Client: Which surface of the target does this antibody cover?

Consultant: The target is the BRCT domain of DNA ligase from Wolinella succinogenes. The antibody Fv covers two helices, one partly hydrophobic and one rich in glutamate, along with both ends of the chain. Every structure and outcome we discuss is a model's prediction, unverified by experiment.

Client: Here is the target sequence: PQDSPIAGKSFVITGTLSAPREHFVELLTSLGAKVVSSVSKKSDFLLYGESAGSKLEKARELGVRCVNEEELGEILES

And here is the starting design: VH: EVQLVESGGGLVQPGGSLRLSCAASGFTGPNLADHWVRQAPGKGLEWVARIFEISGSTRYADSVKGRFTISADTSKNTAYLQMNSLRAEDTAVYYCSRLYGESGKPKMVWGQGTLVTVSS VL: DIQMTQSPSSLSASVGDRVTITCRASQDTGINLAWYQQKPGKAPKLLIYSTTILASGVPSRFSGSRSGTDFTLTISSLQPEDFATYYCQQRWSSPRTFGQGTKVEIK

Computed backbone of the complex, before any changes:
């Protein structure tokens, strides 16, 4: 087995993060995850930054796991 | 081929300072995190510090907090450990290691280590 | 801090033996535990992460398992290149503490 902790998982990215969005997309996909544009009940994670807005509220209503950058880093190093 | 090379170790008196470097080369995927891990002569491994490359977020072992600073210069693909107020118990081989993604899988690489000796 | 206690501290074994090394966490770490191999004068090498996942290039004779806060590294059939010191590391929280190590020696 060579799967990462996020292999096959879907992410929605929202809000202002510490680096440009494309850097996070590159990181997540390098570890086998998929980045999608809309949050749904089938989304595995929402990665949120500052001023995350309505996508964060929607993710919480749908029960999607919401993580910030620090929490993401900890998950990726598990 | 990916490689990490530590440098900057040496002999220093208690209370002194050293700056270690961890130069990375050959990486084609995004860097996730850089770590420093030390090993005192004849002893086990002790985690020292880590920096998440993309966010700059840092964490430290209690034994070094306030004295050591981890940093990274992405333009030089190099991580650093600034060690101040050194003590005899800081004597160790210092390894850097990098966690990174490649082809959908996490990978880890270590440098060869650099010796720091803190002695009067 | 989460302390990691390895047992045994050392063991002697012959080529072909099944070797088991145990690591106990002082607090819950979930599955966030890694195993490393280190040979004298060399840097550690990651063997297993997330309790059970083999790192790239690691032979299938290595496996990891968990029961509560007890974690086990198993080498199903010891090979000459497996004589080394092994460390566990919890990756649940900072500081990401290591166990004290287990030296596997040739009998």
């Amino acid at each position: 087995p060579q799967d990462s902790p996020i292999a096959g998982k879907s992410f929605v990215i929202t809000g202002t993060l510490s680096a440009p969005r494309e850097h996070f997309v590159e990181l997540l996909t390098s570890l086998g995850a998929k980045v999608v544009s809309s949050v749904s009940k089938k989304s595995d994670f929402l990665l949120y930054g500052e001023s995350a807005g309505s996508k964060l509220e929607k993710a919480r209503e749908l029960g999607v796991r919401c993580v910030n950058e620090e929490e993401l880093g900890e998950i990726l190093e598990s | 081929e990916v490689q990490l090379v530590e440098s900057g170790g040496g002999l220093v008196q208690p209370g002194g300072s050293l700056r270690l470097s961890c130069a990375a080369s050959g990486f084609t995927g995004p860097n996730l995190a850089d770590h420093w891990v030390r090993q005192a002569p004849g002893k086990g491994l002790e985690w020292v510090a880590r920096i998440f490359e993309i966010s700059g977020s840092t964490r430290y072992a209690d034994s070094v907090k306030g004295r050591f600073t981890i940093s990274a210069d992405t333009s030089k693909n190099t991580a650093y450990l600034q060690m101040n107020s050194l003590r005899a118990e800081d004597t160790a081989v210092y390894y850097c290691s990098r966690l990174y993604g490649e082809s959908g899988k996490p990978k880890m690489v270590w440098g060869q280590g650099t010796l720091v000796t803190v002695s009067s | 801090d989460i302390q990691m206690t390895q047992s045994p501290s050392s063991l002697s074994a012959s080529v072909g033996d099944r070797v088991t090394i145990t690591c106990r966490a002082s607090q819950d770490t979930g599955i966030n535990l890694a195993w490393y191999q280190q040979k004298p004068g060399k840097a550690p090498k990651l063997l297993i992460y997330s309790t059970t996942i083999l790192a790239s290039g690691v032979p299938s004779r290595f496996s990891g398992s968990r029961s509560g806060t007890d974690f086990t590294l198993t080498i199903s059939s010891l090979q000459p290149e497996d004589f080394a010191t092994y460390y566990c590391q919890q990756r649940w929280s900072s500081p990401r503490t290591f166990g004290q190590g287990t030296k596997v020696e040739i009998k």

Numbering runs sequentially along each chain, without an antibody numbering scheme. Is heavy-chain p.Pro30Ser + p.Arg59Asn + light-chain p.Arg96Pro worth synthesizing if my goal is higher predicted affinity? Pro30 rests against target Leu27 and Ser30, Arg59 forms a salt bridge with target Glu70, and Arg96 pairs with target Glu74 and Glu77.

Consultant: No, it is predicted to bind far worse, and the model cannot place it reliably. Removing positive charges from beside an acidic surface is a plausible cause, though this candidate cannot separate the substitutions.

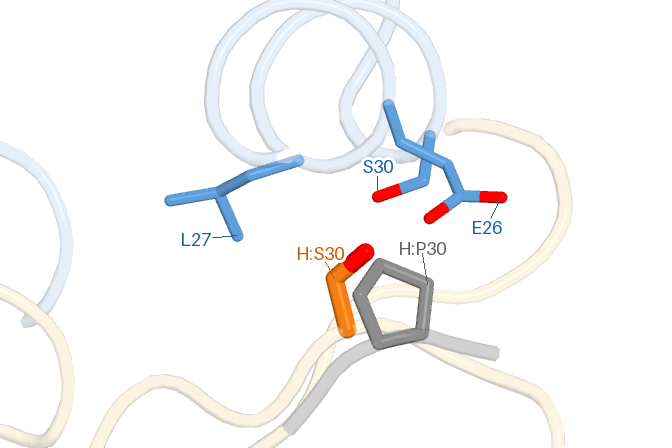
Heavy-chain p.Pro30Ser near target Glu26, Leu27 and Ser30, with the old side chain gray, the new one orange and target residues blue. In every panel, a dashed line is a polar contact in that particular model; only those that persist from model to model count as bonds in the text.

Client: Is light-chain p.Arg96Asn neutral on its own? That is the CDR-L3 arginine bridging target Glu74 and Glu77.

Consultant: No, it is predicted to be severely detrimental, leaving no dependable binding mode. Asparagine is short and uncharged, so it probably can neither reach nor balance those carboxylates.

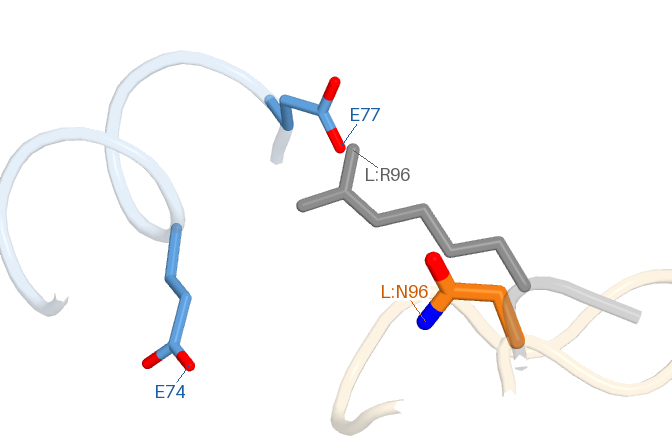
Light-chain p.Arg96Asn with target Glu74 and Glu77.

Client: Is light-chain p.Ser50Asp predicted to bind more tightly than the working design, still our starting sequence? This CDR-L2 serine hydrogen-bonds to the backbone of target Ser78.

Consultant: No, far less tightly in the prediction, and its placement is uncertain. Aspartate cannot donate a hydrogen bond as serine does, and its charge may be repelled by the target's acidic C-terminal end.

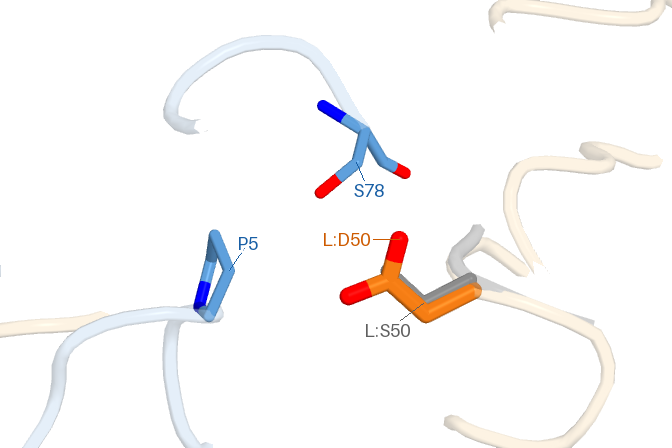
Light-chain p.Ser50Asp overlaid on the earlier design's pose, near target Pro5 and Ser78.

Client: True or false: heavy-chain p.Asn31Asp + p.Ser57Ala + light-chain p.Arg96Lys would outperform the working design. Asn31 grazes target Leu27, Ser57 hydrogen-bonds to target Glu70, and Arg96 both pairs with the glutamates and lies against target Glu77.

Consultant: False, it is expected to underperform. Lys96 keeps the salt bridges but loses the packing, Ala57 has no hydroxyl to offer Glu70, and Asp31 stays peripheral. Keeping the positive charge may limit the damage, but the blame cannot be divided.

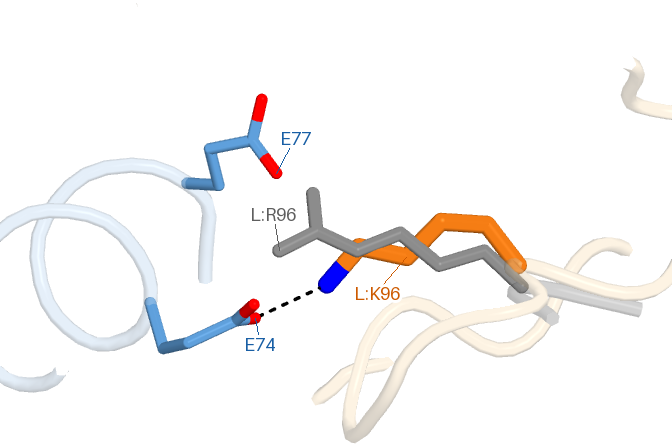
Light-chain p.Arg96Lys with target Glu74 and Glu77.

Client: Is heavy-chain p.Phe52Tyr worth making? This CDR-H2 ring lies across target Glu70, Gly73, Glu74 and Glu77.

Consultant: Yes, predicted binding improves, and it becomes the working design. Tyrosine still covers Gly73 and Glu77, and adds hydrogen bonds to the Gly73 and Glu74 backbone and the Glu74 and Glu77 side chains. A ring with a hydroxyl seems to suit a spot that is flat at the glycine but polar all around.

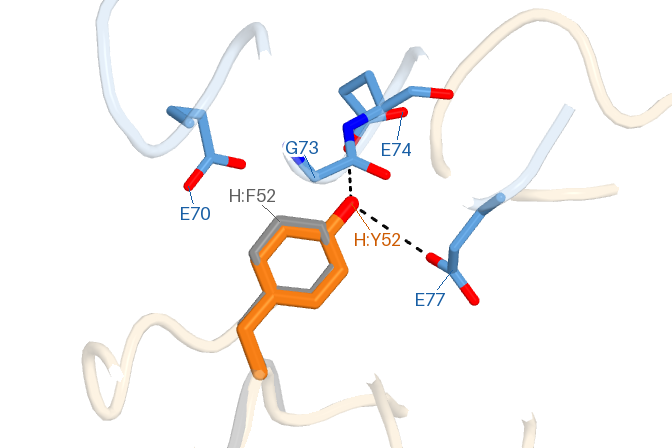
Heavy-chain p.Phe52Tyr with target Glu70, Gly73, Glu74 and Glu77.

Client: Is heavy-chain p.Gly104Leu a neutral change? The backbone of this CDR-H3 glycine hydrogen-bonds to that of target Ser30.

Consultant: No, the model finds it highly detrimental and settles on no clear arrangement. Such close backbone contact probably leaves little room for a side chain, and the loop may need glycine's unusual backbone angles.

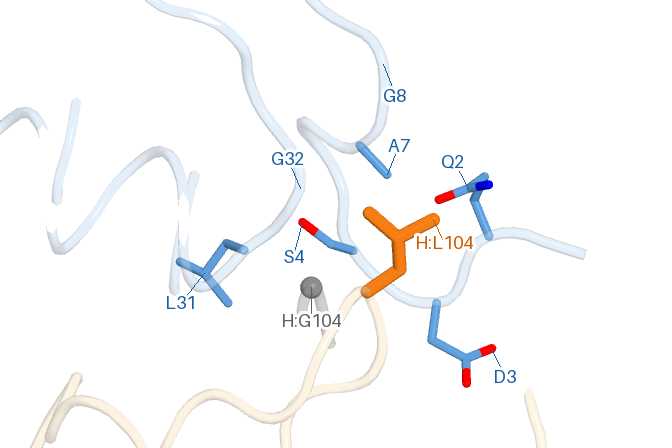
Heavy-chain p.Gly104Leu overlaid on the earlier design's pose, near target Ser4, Ala7, Leu31 and Gly32.

Client: With heavy-chain Tyr52 in place, is light-chain p.Ser50Asp expected to bind more tightly than the working design? Ser50 now only brushes target Ser78.

Consultant: No, predicted binding is far weaker, again without a trustworthy placement. Since the serine has little contact to lose here, the added charge looks a likelier cause than a missing hydrogen bond.

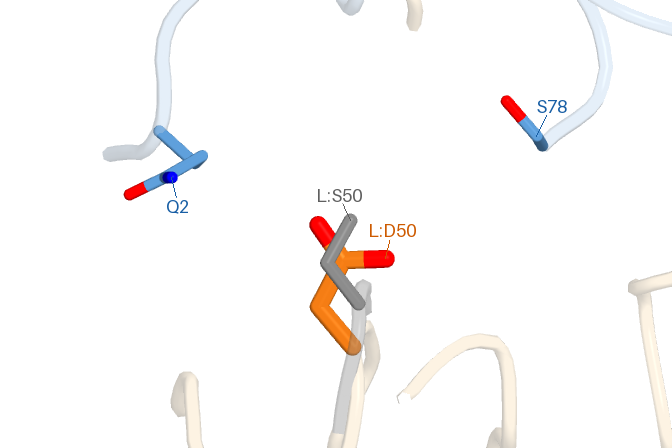
Light-chain p.Ser50Asp near target Gln2 and Ser78.

Client: True or false: heavy-chain p.Ile54Leu would beat the working design. Ile54, in CDR-H2, sits against target His23, Phe24 and Leu27.

Consultant: True, it is predicted to do better, and we carry it forward. Leucine keeps those partners and also reaches target Ala19; branching farther from the backbone probably fits this hydrophobic patch better. Elsewhere, heavy-chain Gly104 gains a backbone hydrogen bond to target Ser4, while heavy-chain Pro30 and Pro106 give up some packing.

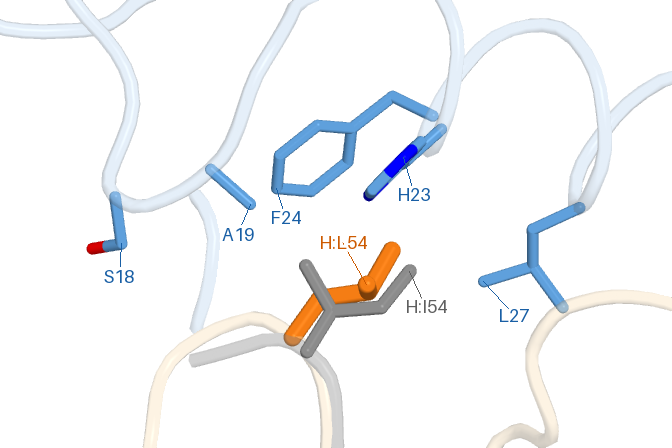
Heavy-chain p.Ile54Leu with target Ala19, His23, Phe24 and Leu27.

Client: Would heavy-chain p.Pro106Val be worth synthesizing? This CDR-H3 proline nestles against target Ser4.

Consultant: No, it is expected to bind far worse, and no convincing complex emerges from the model. That modest contact hardly explains so large a loss; proline's rigid ring may hold the loop in shape.

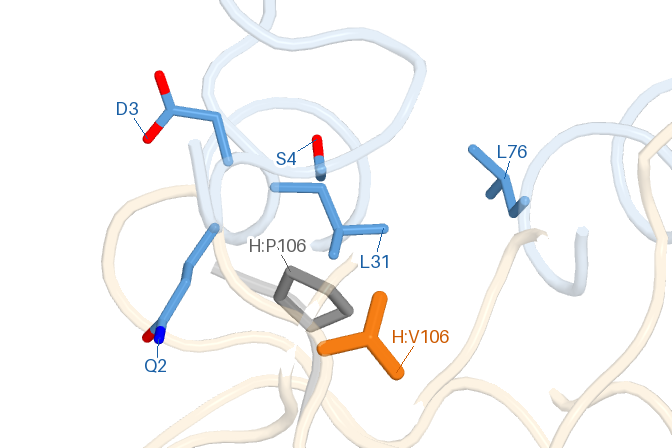
Heavy-chain p.Pro106Val overlaid on the earlier design's pose, near target Asp3, Ser4, Leu31 and Leu76.

Client: Is light-chain p.Arg91Asn neutral for predicted binding? Arg91, in CDR-L3, forms a salt bridge with target Glu77 and hydrogen-bonds to its backbone.

Consultant: No, it is predicted to be detrimental. Asn91 makes no lasting contact with the target, presumably because it lacks arginine's reach and charge.

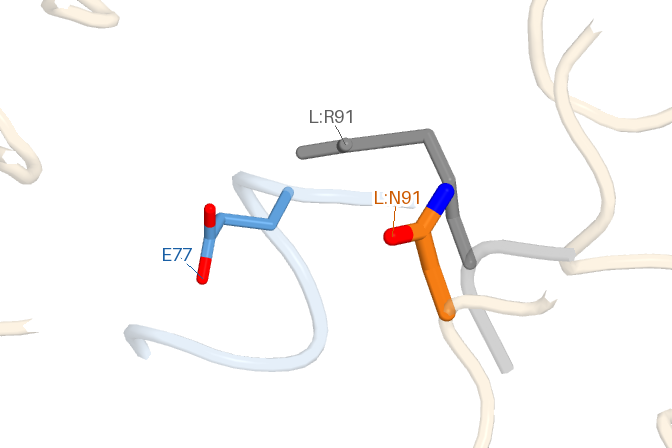
Light-chain p.Arg91Asn with target Glu77.

Client: Is heavy-chain p.Ser57Asp + p.Tyr100Ser + light-chain p.Ile53Val predicted to bind more tightly than the working design? Ser57 hydrogen-bonds to target Glu70, Tyr100 skims target Leu31, and Ile53 leans on target Gln2.

Consultant: No, it is computed to bind far less tightly, with its position unresolved. Asp57 could repel Glu70, but the smaller side chains at the other sites could also cost packing or loop support.

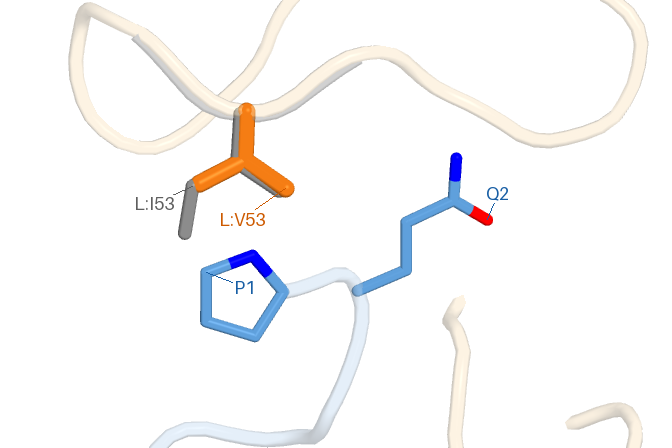
Light-chain p.Ile53Val overlaid on the earlier design's pose, near target Pro1 and Gln2.

Client: True or false: heavy-chain p.Asn31Gly + light-chain p.Asn32His + p.Trp92Tyr would outperform the working design. Asn31 grazes target Leu27, Asn32 rests on target Ser78, and Trp92 has no consistent target contact.

Consultant: True, the prediction favors it, so all three join the working design. Gly31 still grazes Leu27, His32 stays against Ser78, and Tyr92 just reaches Glu74, while heavy-chain Pro30 loses its packing with target Leu27. These contacts do not explain the gain, and no single substitution can take the credit.

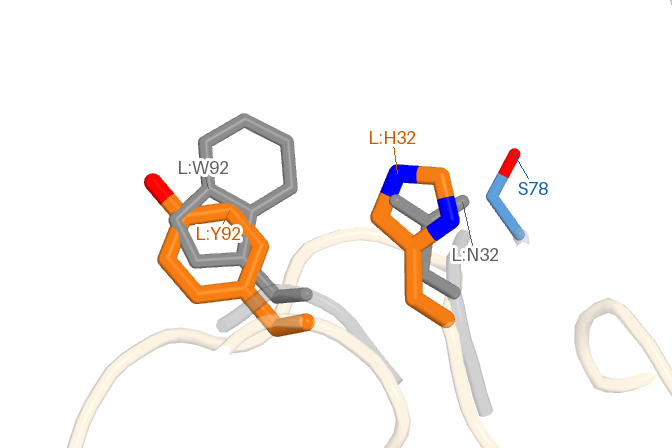
Light-chain p.Asn32His + p.Trp92Tyr, with target Ser78.

Client: Is heavy-chain p.Leu99Ser worth making if I want to raise the predicted affinity? Leu99, at the base of CDR-H3, presses against target Glu77.

Consultant: Probably not; predicted binding looks about unchanged, so leucine stays. Serine keeps the contact and adds a hydrogen bond to Glu77, and heavy-chain Ser103 gains a backbone bond to target Ser30. However, heavy-chain Tyr52 loses its hold on Glu77, and light-chain Arg91 loses its salt bridge. The gains and losses appear to cancel.

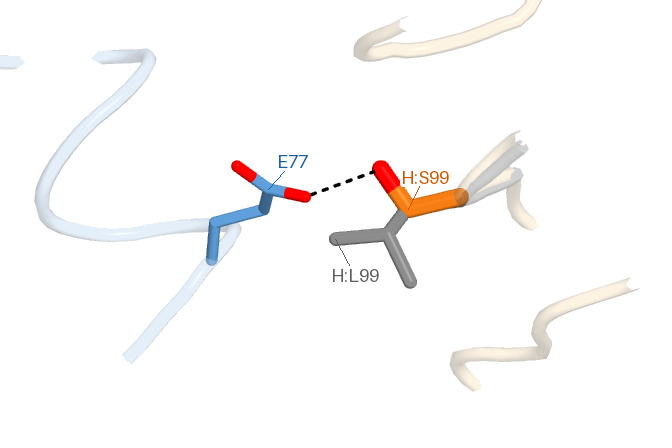
Heavy-chain p.Leu99Ser with target Glu77.

Client: Is heavy-chain p.Pro30Thr + p.Tyr100Asp + p.Gly101Asp neutral? Pro30 now lies against target His23 and Glu26, Tyr100 skims target Leu31, and Gly101 lightly touches target Ser30 and Leu31.

Consultant: No, it is predicted to be very detrimental, and the model cannot say where it sits. Carboxylates beside a leucine may be costly to bury, and replacing proline and glycine may reshape both loops. Their separate effects are unknown.

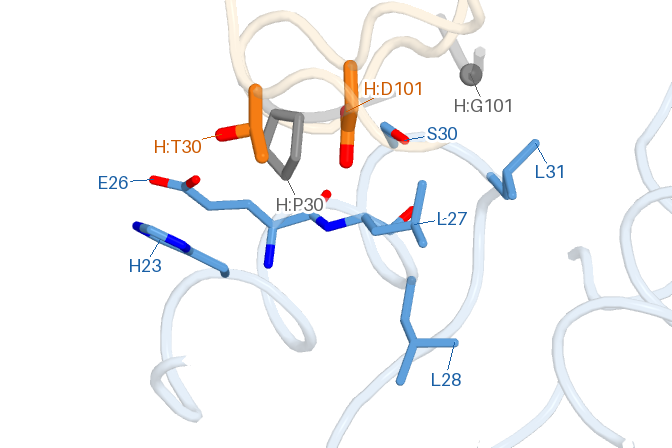
Heavy-chain p.Pro30Thr + p.Gly101Asp overlaid on the earlier design's pose, near target His23, Glu26, Ser30 and Leu31.

Client: Is heavy-chain p.Ser103Gly expected to bind more tightly than the working design? This CDR-H3 serine makes only glancing contact with target Ser30.

Consultant: No, about as tightly in the prediction, so we keep serine. Glycine has the same faint contact, and heavy-chain Lys105 gains a hydrogen bond to the backbone of target Pro1. The serine side chain seems to contribute little.

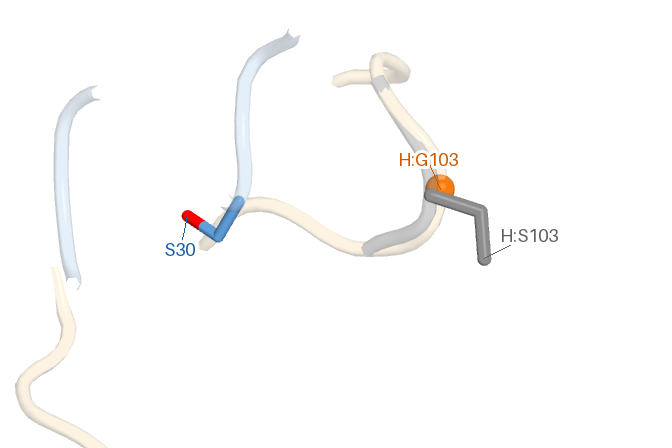
Heavy-chain p.Ser103Gly with target Ser30.

Client: True or false: heavy-chain p.Glu102Phe would beat the working design. Glu102 hydrogen-bonds to target Ser30, backbone to backbone.

Consultant: False, it is expected to fall far short, with no reliable placement. A backbone bond could in principle survive the swap, so the contacts leave this unexplained. Perhaps a bulky hydrophobic ring disturbs the loop.

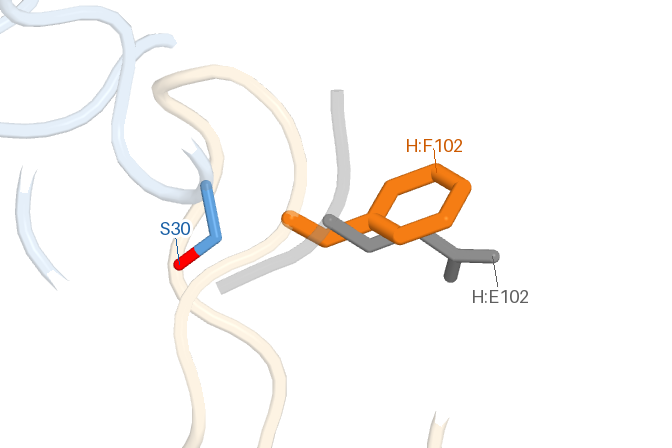
Heavy-chain p.Glu102Phe overlaid on the earlier design's pose, near target Ser30.

Client: Is heavy-chain p.Gly104Val worth synthesizing? The glycine's backbone now bonds to those of target Ser4 and Ser30.

Consultant: No, it is predicted to bind far worse, and its docking is uncertain. Valine is smaller than leucine yet fares badly too, which supports a need for glycine's compactness or flexibility.

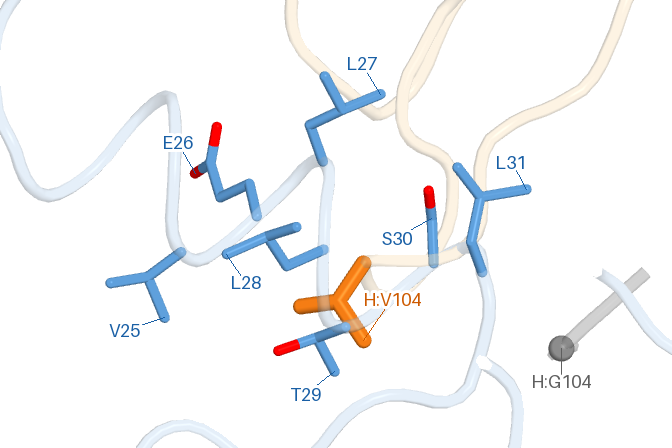
Heavy-chain p.Gly104Val overlaid on the earlier design's pose, near target Glu26, Leu27, Ser30 and Leu31.

Client: Which design comes out best overall?

Consultant: The one carrying heavy-chain p.Asn31Gly + p.Phe52Tyr + p.Ile54Leu + light-chain p.Asn32His + p.Trp92Tyr. It is predicted to bind far better than the start, and its interface is modelled with confidence.

Its sequence is: VH: EVQLVESGGGLVQPGGSLRLSCAASGFTGPGLADHWVRQAPGKGLEWVARIYELSGSTRYADSVKGRFTISADTSKNTAYLQMNSLRAEDTAVYYCSRLYGESGKPKMVWGQGTLVTVSS VL: DIQMTQSPSSLSASVGDRVTITCRASQDTGIHLAWYQQKPGKAPKLLIYSTTILASGVPSRFSGSRSGTDFTLTISSLQPEDFATYYCQQRYSSPRTFGQGTKVEIK

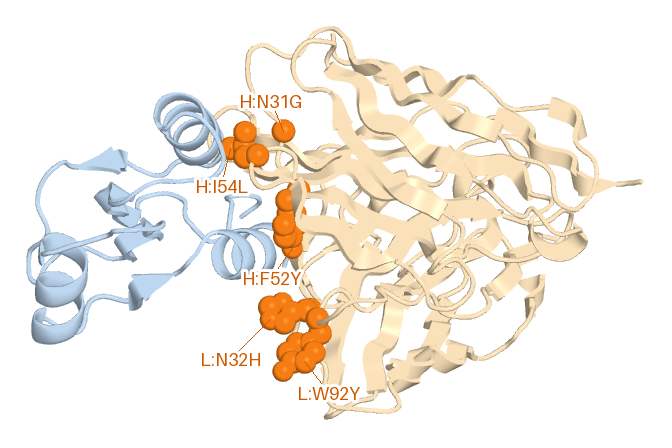
The whole final complex, with the target pale blue, the binder pale orange and side chains that differ from the start as orange spheres.

Client: So what does this target want from a binder?

Consultant: The predictions favor positive charge and hydrogen-bond donors facing target Glu70, Glu74 and Glu77. Light-chain Arg96 and Arg91 have the most direct support, since asparagine at either position lowers predicted binding. Heavy-chain Tyr52 improves on phenylalanine there. Heavy-chain His35, Arg50, Ser57 and Arg59 complete the network, though none is tested alone.

Against target Ala19, His23, Phe24 and Leu27, the model prefers leucine to isoleucine at heavy-chain position 54. Near target Ser4 and Ser30, it favors a CDR-H3 that keeps Glu102, Gly104 and Pro106, probably to present its backbone for hydrogen bonding. Heavy-chain positions 99 and 103 tolerate serine and glycine respectively, without gain.

The predictions argue against removing the arginines that face the glutamates, placing aspartate at light-chain position 50, or adding hydrophobic bulk where CDR-H3 meets the target's backbone.